Biochemist: The target is a SnoaL-like domain-containing protein from Actinomycetes, with this sequence: MTEKDMKALVERMYAAAMAGDVDAVDEIFAPGFYSHPMGTTGVEAVKNAWREILARYPELRVEADQMVAEGDTVAVRASVYPRPGADGEPAALLEMMRVEDGRIAELWAASNVSLR

The starting minibinder is: GILAAIIESAPDMNYDEGIEALRILDYYYEKKKNGDDDDDDDDDDDDFSIEEIERMMFYFVVNHFF

Predicted starting complex, target first:
């Protein structure tokens, strides 16, 4: 899979998540997908999370501001909107994804969003 | 109250706890937004504005589900 193809896969993932398109999850994620932020294995947790997000945040936008790919890994600097009370300023999200057999197999993330 | 407990626990919540927290926050958000028959000032959500509940919900979306 080329670096361009891996970046396109990640952009497809953000678009599907924002749309709540749970039918796409099996095409985008590996069956053994592990999410470090959620602490989960498998795609059923992803489908459920996307359903919960759609129910609550239909206006959510994630913009991939910059992506770099090396080997089997894509790293993304992203902006998340709308950040409540921030007067249009987005949240910053950093994600790192390992791609395997044309699907996202593992995810790490960090953000600047805190409750304190 | 329950919302304060969610704030104190949030960094340490697992997936199931995060999903449940988001559902509880959504319940109180809709309750405050609509002003329905549960309108009393002695309830668990009295210490939190609708905007604060929105910020808490956003926290879970970004940190637990992305």
């Amino acid at each position: 899979m080329t670096e361009k193809d891996m970046k396109a896969l990640v952009e497809r993932m953000y678009a599907a998540a924002m749309a709540g398109d749970v039918d796409a999850v099996d095409e985008i994620f590996a069956p053994g997908f592990y999410s470090h932020p959620m602490g989960t294995t498998g795609v059923e947790a992803v489908k459920n999370a996307w359903r919960e997000i759609l129910a609550r945040y239909p206006e959510l936008r994630v913009e991939a501001d910059q992506m770099v790919a090396e080997g089997d890994t894509v790293a993304v600097r992203a902006s998340v909107y709308p950040r409540p009370g921030a007067d249009g300023e987005p949240a910053a999200l950093l994600e790192m994804m390992r791609v395997e057999d044309g699907r996202i197999a593992e995810l790490w993330a960090a953000s600047n969003v805190s409750l304190r | 109250g329950i919302l304060a407990a969610i704030i104190e626990s949030a960094p340490d919540m697992n997936y199931d706890e995060g999903i449940e927290a988001l559902r509880i926050l959504d319940y109180y958000y809709e309750k405050k937004k609509n002003g329905d028959d549960d309108d009393d000032d002695d309830d668990d959500d009295d210490d939190f504005s609708i905007e604060e509940i929105e910020r808490m919900m956003f926290y879970f979306v970004v940190n637990h589900f992305f």

Structural biologist: Every structure and effect on binding here is a computational judgment from a model of the interface, not a measurement.

Biochemist: For the first trial, rate the binder mutation p.Tyr29Thr: helps, hurts, or neutral?

Structural biologist: Neutral, by prediction. Neither tyrosine nor threonine at this position in binder helix 2 keeps a steady contact with the target, which probably explains the indifference. The starting design remains the baseline.

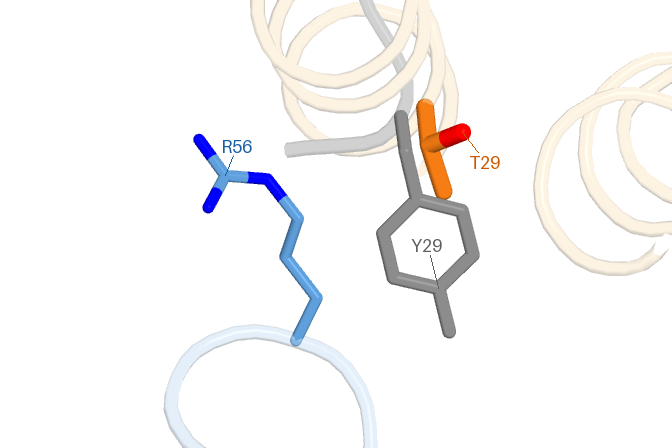
The p.Tyr29Thr site with target Arg56, showing the old side chain in gray, the new one in orange and the target in blue. Only one of the repeated predictions is pictured each time, with dashes for its possible hydrogen bonds; the text goes by what most predictions agree on, which may be fewer bonds.

Biochemist: Before I put p.Tyr59Phe on the order sheet, does it hurt binding?

Structural biologist: No, it's predicted to be essentially neutral. Either ring, on binder helix 4, lies against target Val113, Ser114 and Leu115, so the hydroxyl seems dispensable. The baseline keeps tyrosine.

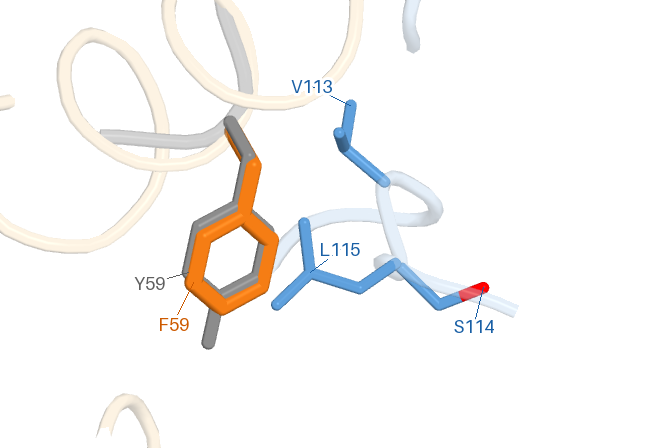
The p.Tyr59Phe mutation beside target Val113, Ser114 and Leu115.

Biochemist: With p.Val61Ile, is binding tightened or loosened?

Structural biologist: Tightened, by the look of the model. This helix 4 residue touches target Ile53, Tyr57 and Leu60 both before and after. Isoleucine adds one carbon, which plausibly fills that hydrophobic patch better. Elsewhere, binder Phe65 loses touch with target Ile53, and binder Glu54 comes near the similarly charged target Glu59. Even so, this becomes the baseline.

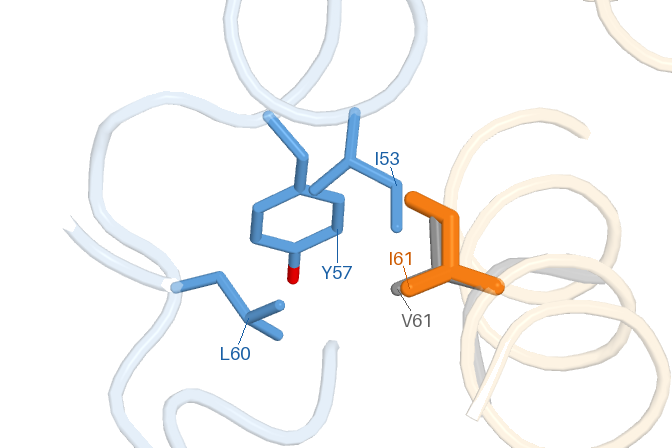
The p.Val61Ile mutation with target Ile53, Tyr57 and Leu60.

Biochemist: True or false: p.Tyr15Gln would cost the binder some binding.

Structural biologist: True, the prediction is a loss. Tyr15, in binder helix 2, rests against target Met38, Thr40 and Ala45, and hydrogen-bonds to Asn48 and the Ala45 backbone. Glutamine keeps all but the Asn48 bond, while binder Phe65 and Phe66 lose contact with target Met38 and Ala17, respectively. A more polar side chain may suit the surface around Met38 less well.

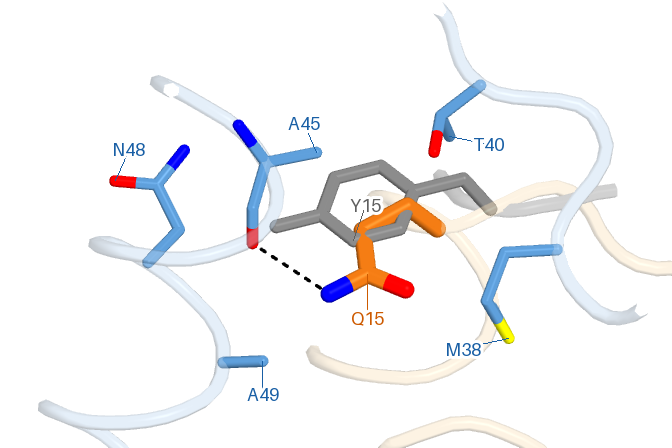
The p.Tyr15Gln mutation among target Met38, Thr40, Ala45, Asn48 and Ala49.

Biochemist: Does the p.Phe58Val variant bind the target more tightly than the baseline?

Structural biologist: No, predicted binding is far weaker. From binder helix 4, Phe58 reaches target Tyr57, Val80, Arg83, Pro84, Ala91 and Val113. Valine reaches only Pro82 and Val113. It is still hydrophobic but apparently too small for this pocket, and new contacts elsewhere, including a hydrogen bond from binder Arg55 to the target Ser114 backbone, don't compensate.

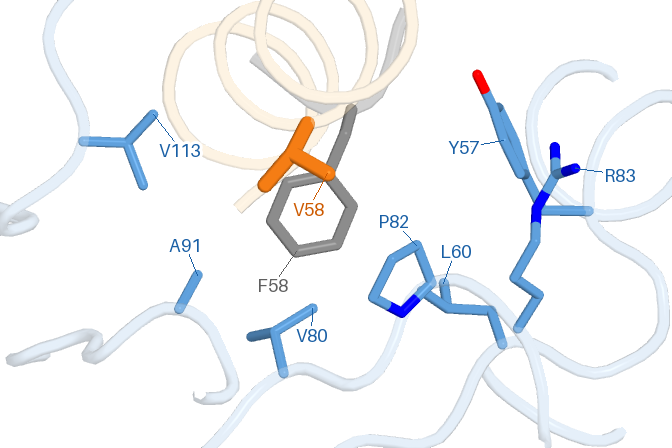
The p.Phe58Val mutation with target residues including Tyr57, Val80, Pro82 and Val113.

Biochemist: Tell me plainly whether p.Phe65Ile helps or harms binding.

Structural biologist: Harms, according to the model. Phe65, at the end of binder helix 4, touches target Met38 and Ala49. Isoleucine keeps Ala49 but trades Met38 for Ile53, and binder Phe58 loses its contact with target Tyr57. A shorter side chain that branches next to the backbone may fit this spot poorly.

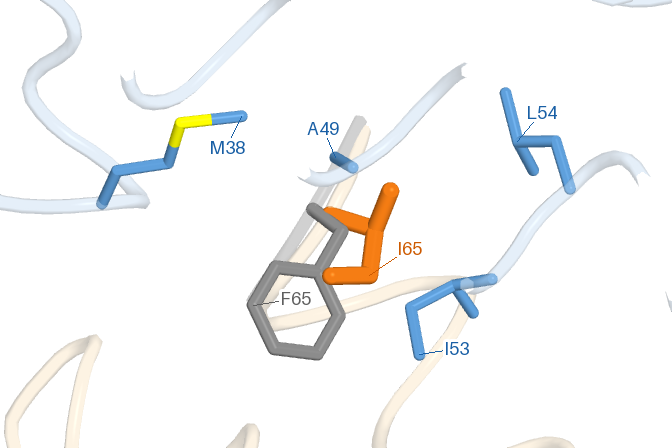
The p.Phe65Ile mutation near target Met38, Ala49, Ile53 and Leu54.

Biochemist: Rate p.Phe65Lys: helps, hurts, or neutral?

Structural biologist: It's predicted to hurt badly. The ring that meets target Met38 and Ala49 is gone, and the model can't place this variant reliably, so I can't describe new contacts. A likely cause is the cost of burying a charge against a nonpolar surface.

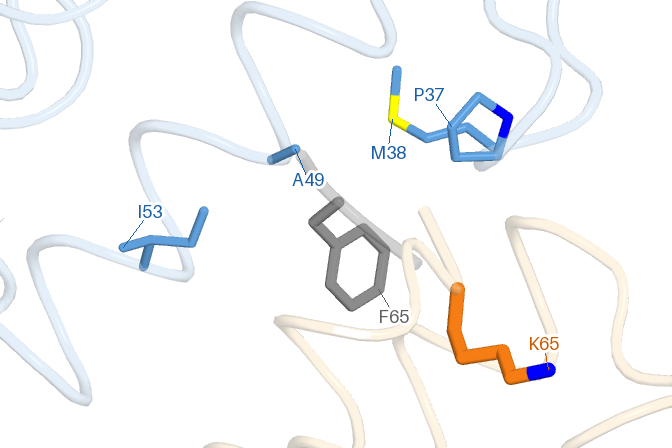
The p.Phe65Lys variant laid onto the baseline's pose, with target Pro37, Met38, Ala49 and Ile53.

Biochemist: Before I order p.Arg23Phe, tell me: does it hurt binding?

Structural biologist: Yes, binding is expected to suffer. Arg23, in binder helix 2, forms a salt bridge with target Glu52, though it also sits near the positive target Arg56. Phenylalanine touches both but can't pair with a charge, and binder Leu22 and Asp26 stop packing against Arg56. The salt bridge seems worth more than the ring's contacts.

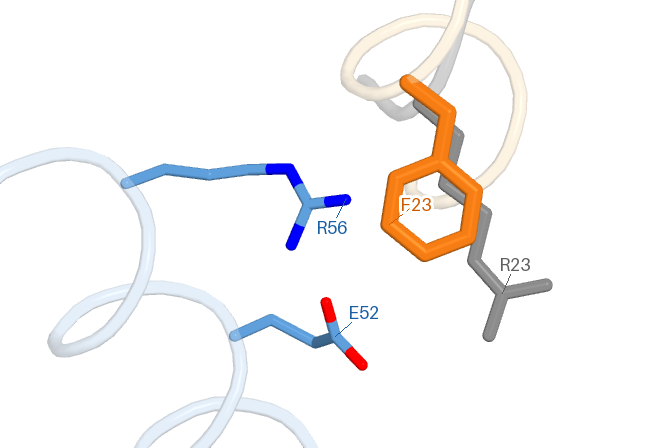
The p.Arg23Phe mutation beside target Glu52 and Arg56.

Biochemist: Does p.Val62Phe tighten or loosen binding?

Structural biologist: It loosens it greatly, going by the prediction. The binder's Val62, in helix 4, contacts target Val80 and Val113. Phenylalanine adds Ala91, Leu93 and Ser111, but binder Tyr15 loses its hold on target Ala45 and Asn48. I infer that the ring is too bulky and shifts how the binder sits, so extra local contacts can mislead.

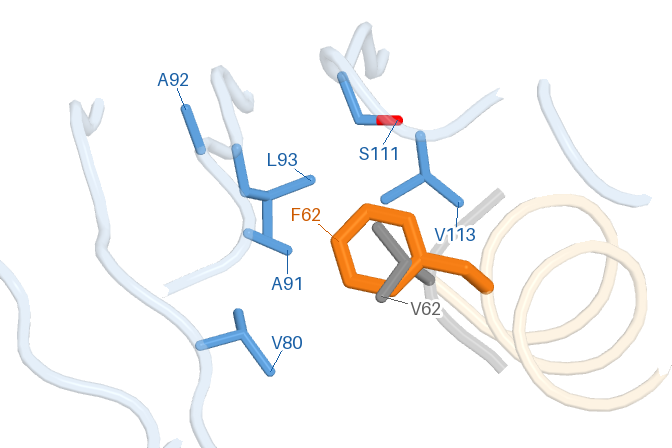
The p.Val62Phe mutation with target residues including Val80, Ala91, Leu93, Ser111 and Val113.

Biochemist: True or false: p.Tyr15Ile would cost some binding.

Structural biologist: False; binding is retained in the model. Of the tyrosine's target partners, isoleucine keeps only Met38, and both hydrogen bonds go. New contacts appear elsewhere, including binder Ile19 against target Asn48. Since glutamine keeps more contacts yet fares worse, hydrophobic character may matter more here than hydrogen bonding. The baseline keeps Tyr15.

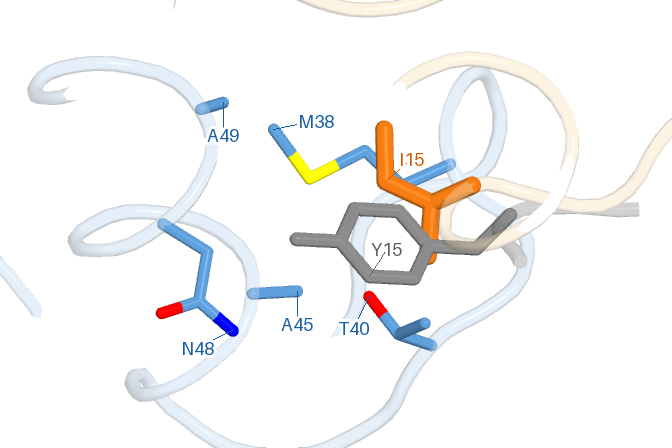
The p.Tyr15Ile mutation among target Met38, Thr40, Ala45, Asn48 and Ala49.

Biochemist: Does the p.Phe65Asn variant bind more tightly than the baseline?

Structural biologist: No, computed binding is much weaker. The binder adopts a different pose, with Asn65 against target Leu94 instead of Met38 and Ala49. As with lysine, a polar side chain seems unable to hold this end of the helix on its nonpolar patch.

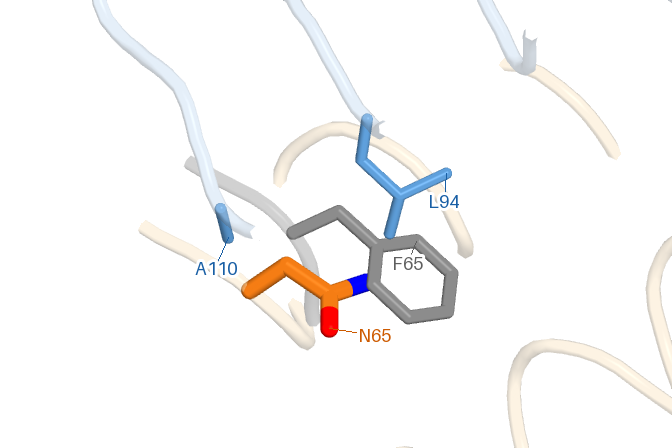
The p.Phe65Asn site with the old binder laid onto the new pose, beside target Leu94 and Ala110.

Biochemist: Plainly, does p.Glu8Ile help or harm binding?

Structural biologist: Harms, the model says. In the baseline, Glu8 of binder helix 1 forms a salt bridge with target Arg116. Isoleucine finds no lasting partner, and the binder docks differently. That charge pair may help set the orientation, though the changed pose makes the cause hard to isolate.

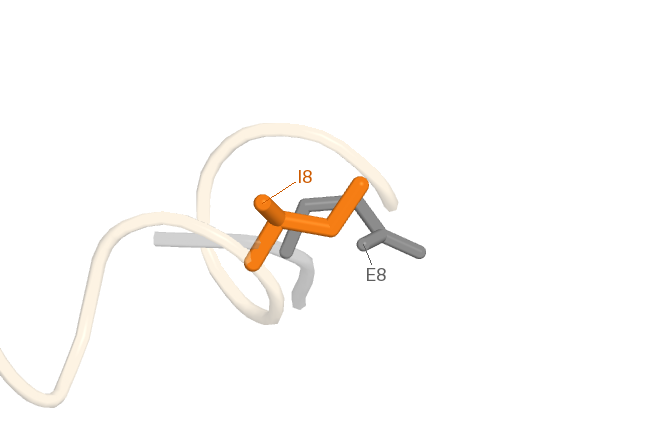
The p.Glu8Ile site with the old binder laid onto the new pose and no target residue close enough to draw.

Biochemist: How do you rate p.Arg23Asp: helps, hurts, or neutral?

Structural biologist: Hurts, by prediction. Reversing the charge swaps the salt bridge with target Glu52 for one with target Arg56, and binder Tyr15 loses its hydrogen bonds to target Ala45 and Asn48. Both replacements for Arg23 give up the Glu52 bridge, which suggests that this particular pairing matters.

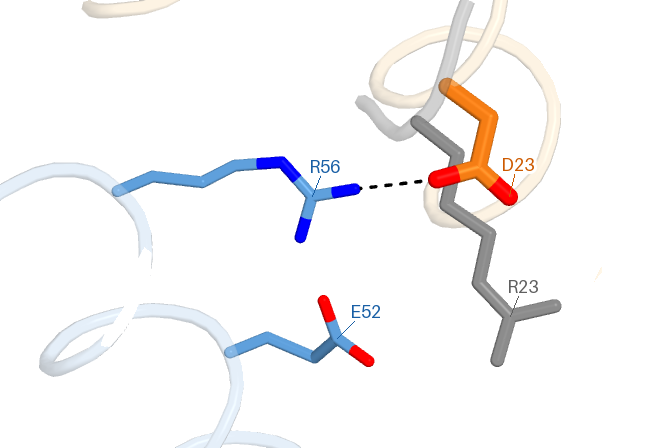
The p.Arg23Asp mutation beside target Glu52 and Arg56.

Biochemist: Before p.Phe65Met goes on the order sheet, does it hurt binding?

Structural biologist: No, it's essentially neutral in the model. Methionine keeps target Ala49, loses Met38 and picks up Glu52 and Ile53, while binder Tyr15 gains contact with Ala49. Being long, flexible and nonpolar, it may stand in for the ring in a way isoleucine can't. Phe65 stays in the baseline.

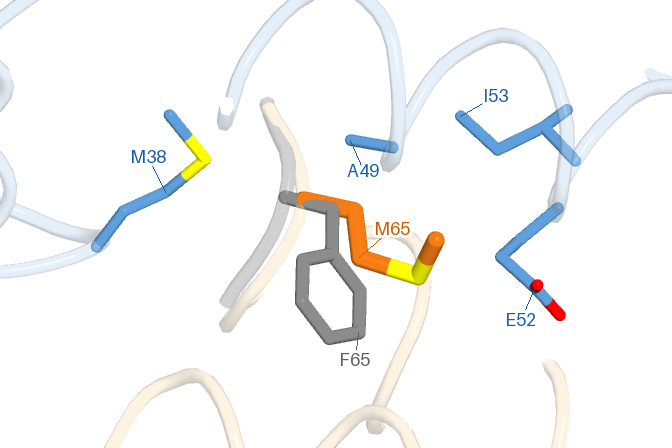
The p.Phe65Met mutation with target Met38, Ala49, Glu52 and Ile53.

Biochemist: With p.Asp26His, is binding tightened or loosened?

Structural biologist: Greatly tightened, by the look of the prediction. Asp26, in binder helix 2, both touches target Arg56 and forms a salt bridge with it. Histidine keeps only the packing. Hydrogen bonds appear elsewhere, from binder Tyr15 to the target Ala49 backbone and from binder Glu54 to target Tyr57. Histidine can stack against arginine and might let the binder settle better, but the contacts don't fully explain so large a gain. This becomes the baseline.

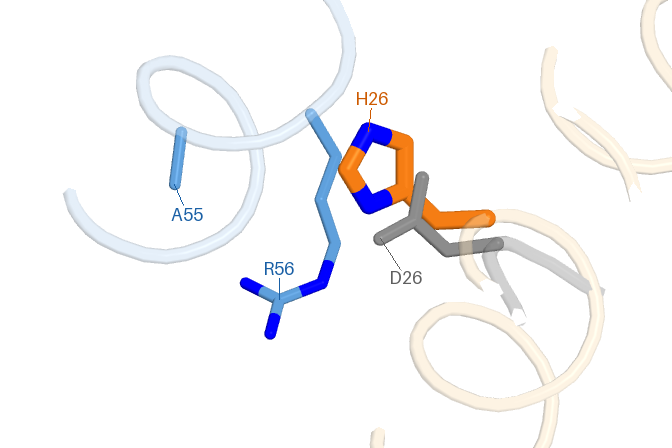
The p.Asp26His mutation beside target Ala55 and Arg56.

Biochemist: True or false: p.Phe66Met would cost the binder some binding.

Structural biologist: False; predicted binding is retained. Phe66, the binder's terminal residue, nestles among target Tyr14, Ala17, Ile53, Leu60, Val62 and Leu93. Methionine keeps target Val62 and Leu93 and adds Val80. This hydrophobic pocket seems to accept either large nonpolar side chain, and the baseline is unchanged.

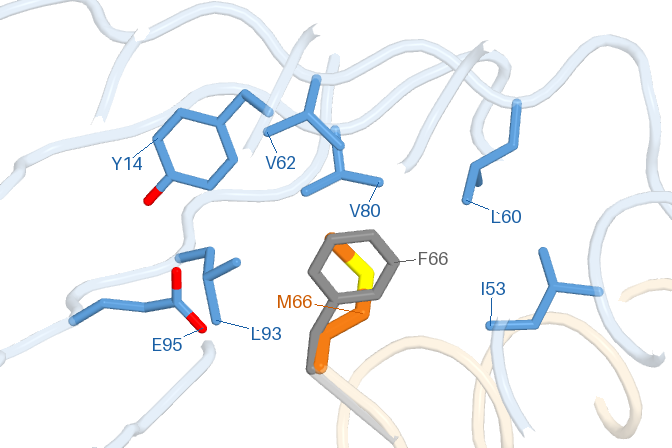
The p.Phe66Met mutation with target residues including Tyr14, Ile53, Leu60, Val62, Val80 and Leu93.

Biochemist: Which design comes out best overall?

Structural biologist: The one carrying p.Val61Ile and p.Asp26His. It is predicted to bind far better than the start, with a confidently modelled interface. Its sequence is: GILAAIIESAPDMNYDEGIEALRILHYYYEKKKNGDDDDDDDDDDDDFSIEEIERMMFYFIVNHFF

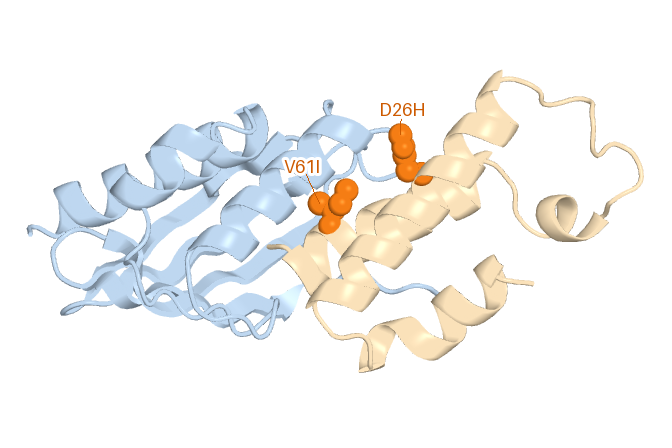
The whole final complex, with the target pale blue, the binder pale orange and the side chains changed by p.Val61Ile and p.Asp26His as orange spheres.

Biochemist: So what does this target want from a binder?

Structural biologist: The predictions favor a hydrophobic face on binder helix 4, with each side chain sized to its site. That means a large ring at 58 for the pocket around target Tyr57, Val80 and Ala91, isoleucine at 61 against target Ile53, Tyr57 and Leu60, and a compact valine at 62. Binder positions 65 and 66 each take phenylalanine or methionine, and 59 takes tyrosine or phenylalanine. Binder Asn63 hydrogen-bonds to target Ser111 and the Val113 backbone, but no trial tests it.

On helix 2, they favor tyrosine or isoleucine at 15 beside target Met38, arginine at 23 paired with target Glu52, and histidine at 26 against target Arg56. Glutamate also fares better than isoleucine at binder position 8, although its salt bridge isn't among the final design's contacts.

They disfavor shrinking binder residue 58 to valine, enlarging 62 to phenylalanine, putting glutamine at 15 and giving up the bridge to target Glu52. At 65, isoleucine is expected to weaken binding, and charged or polar side chains such as lysine and asparagine to weaken it far more.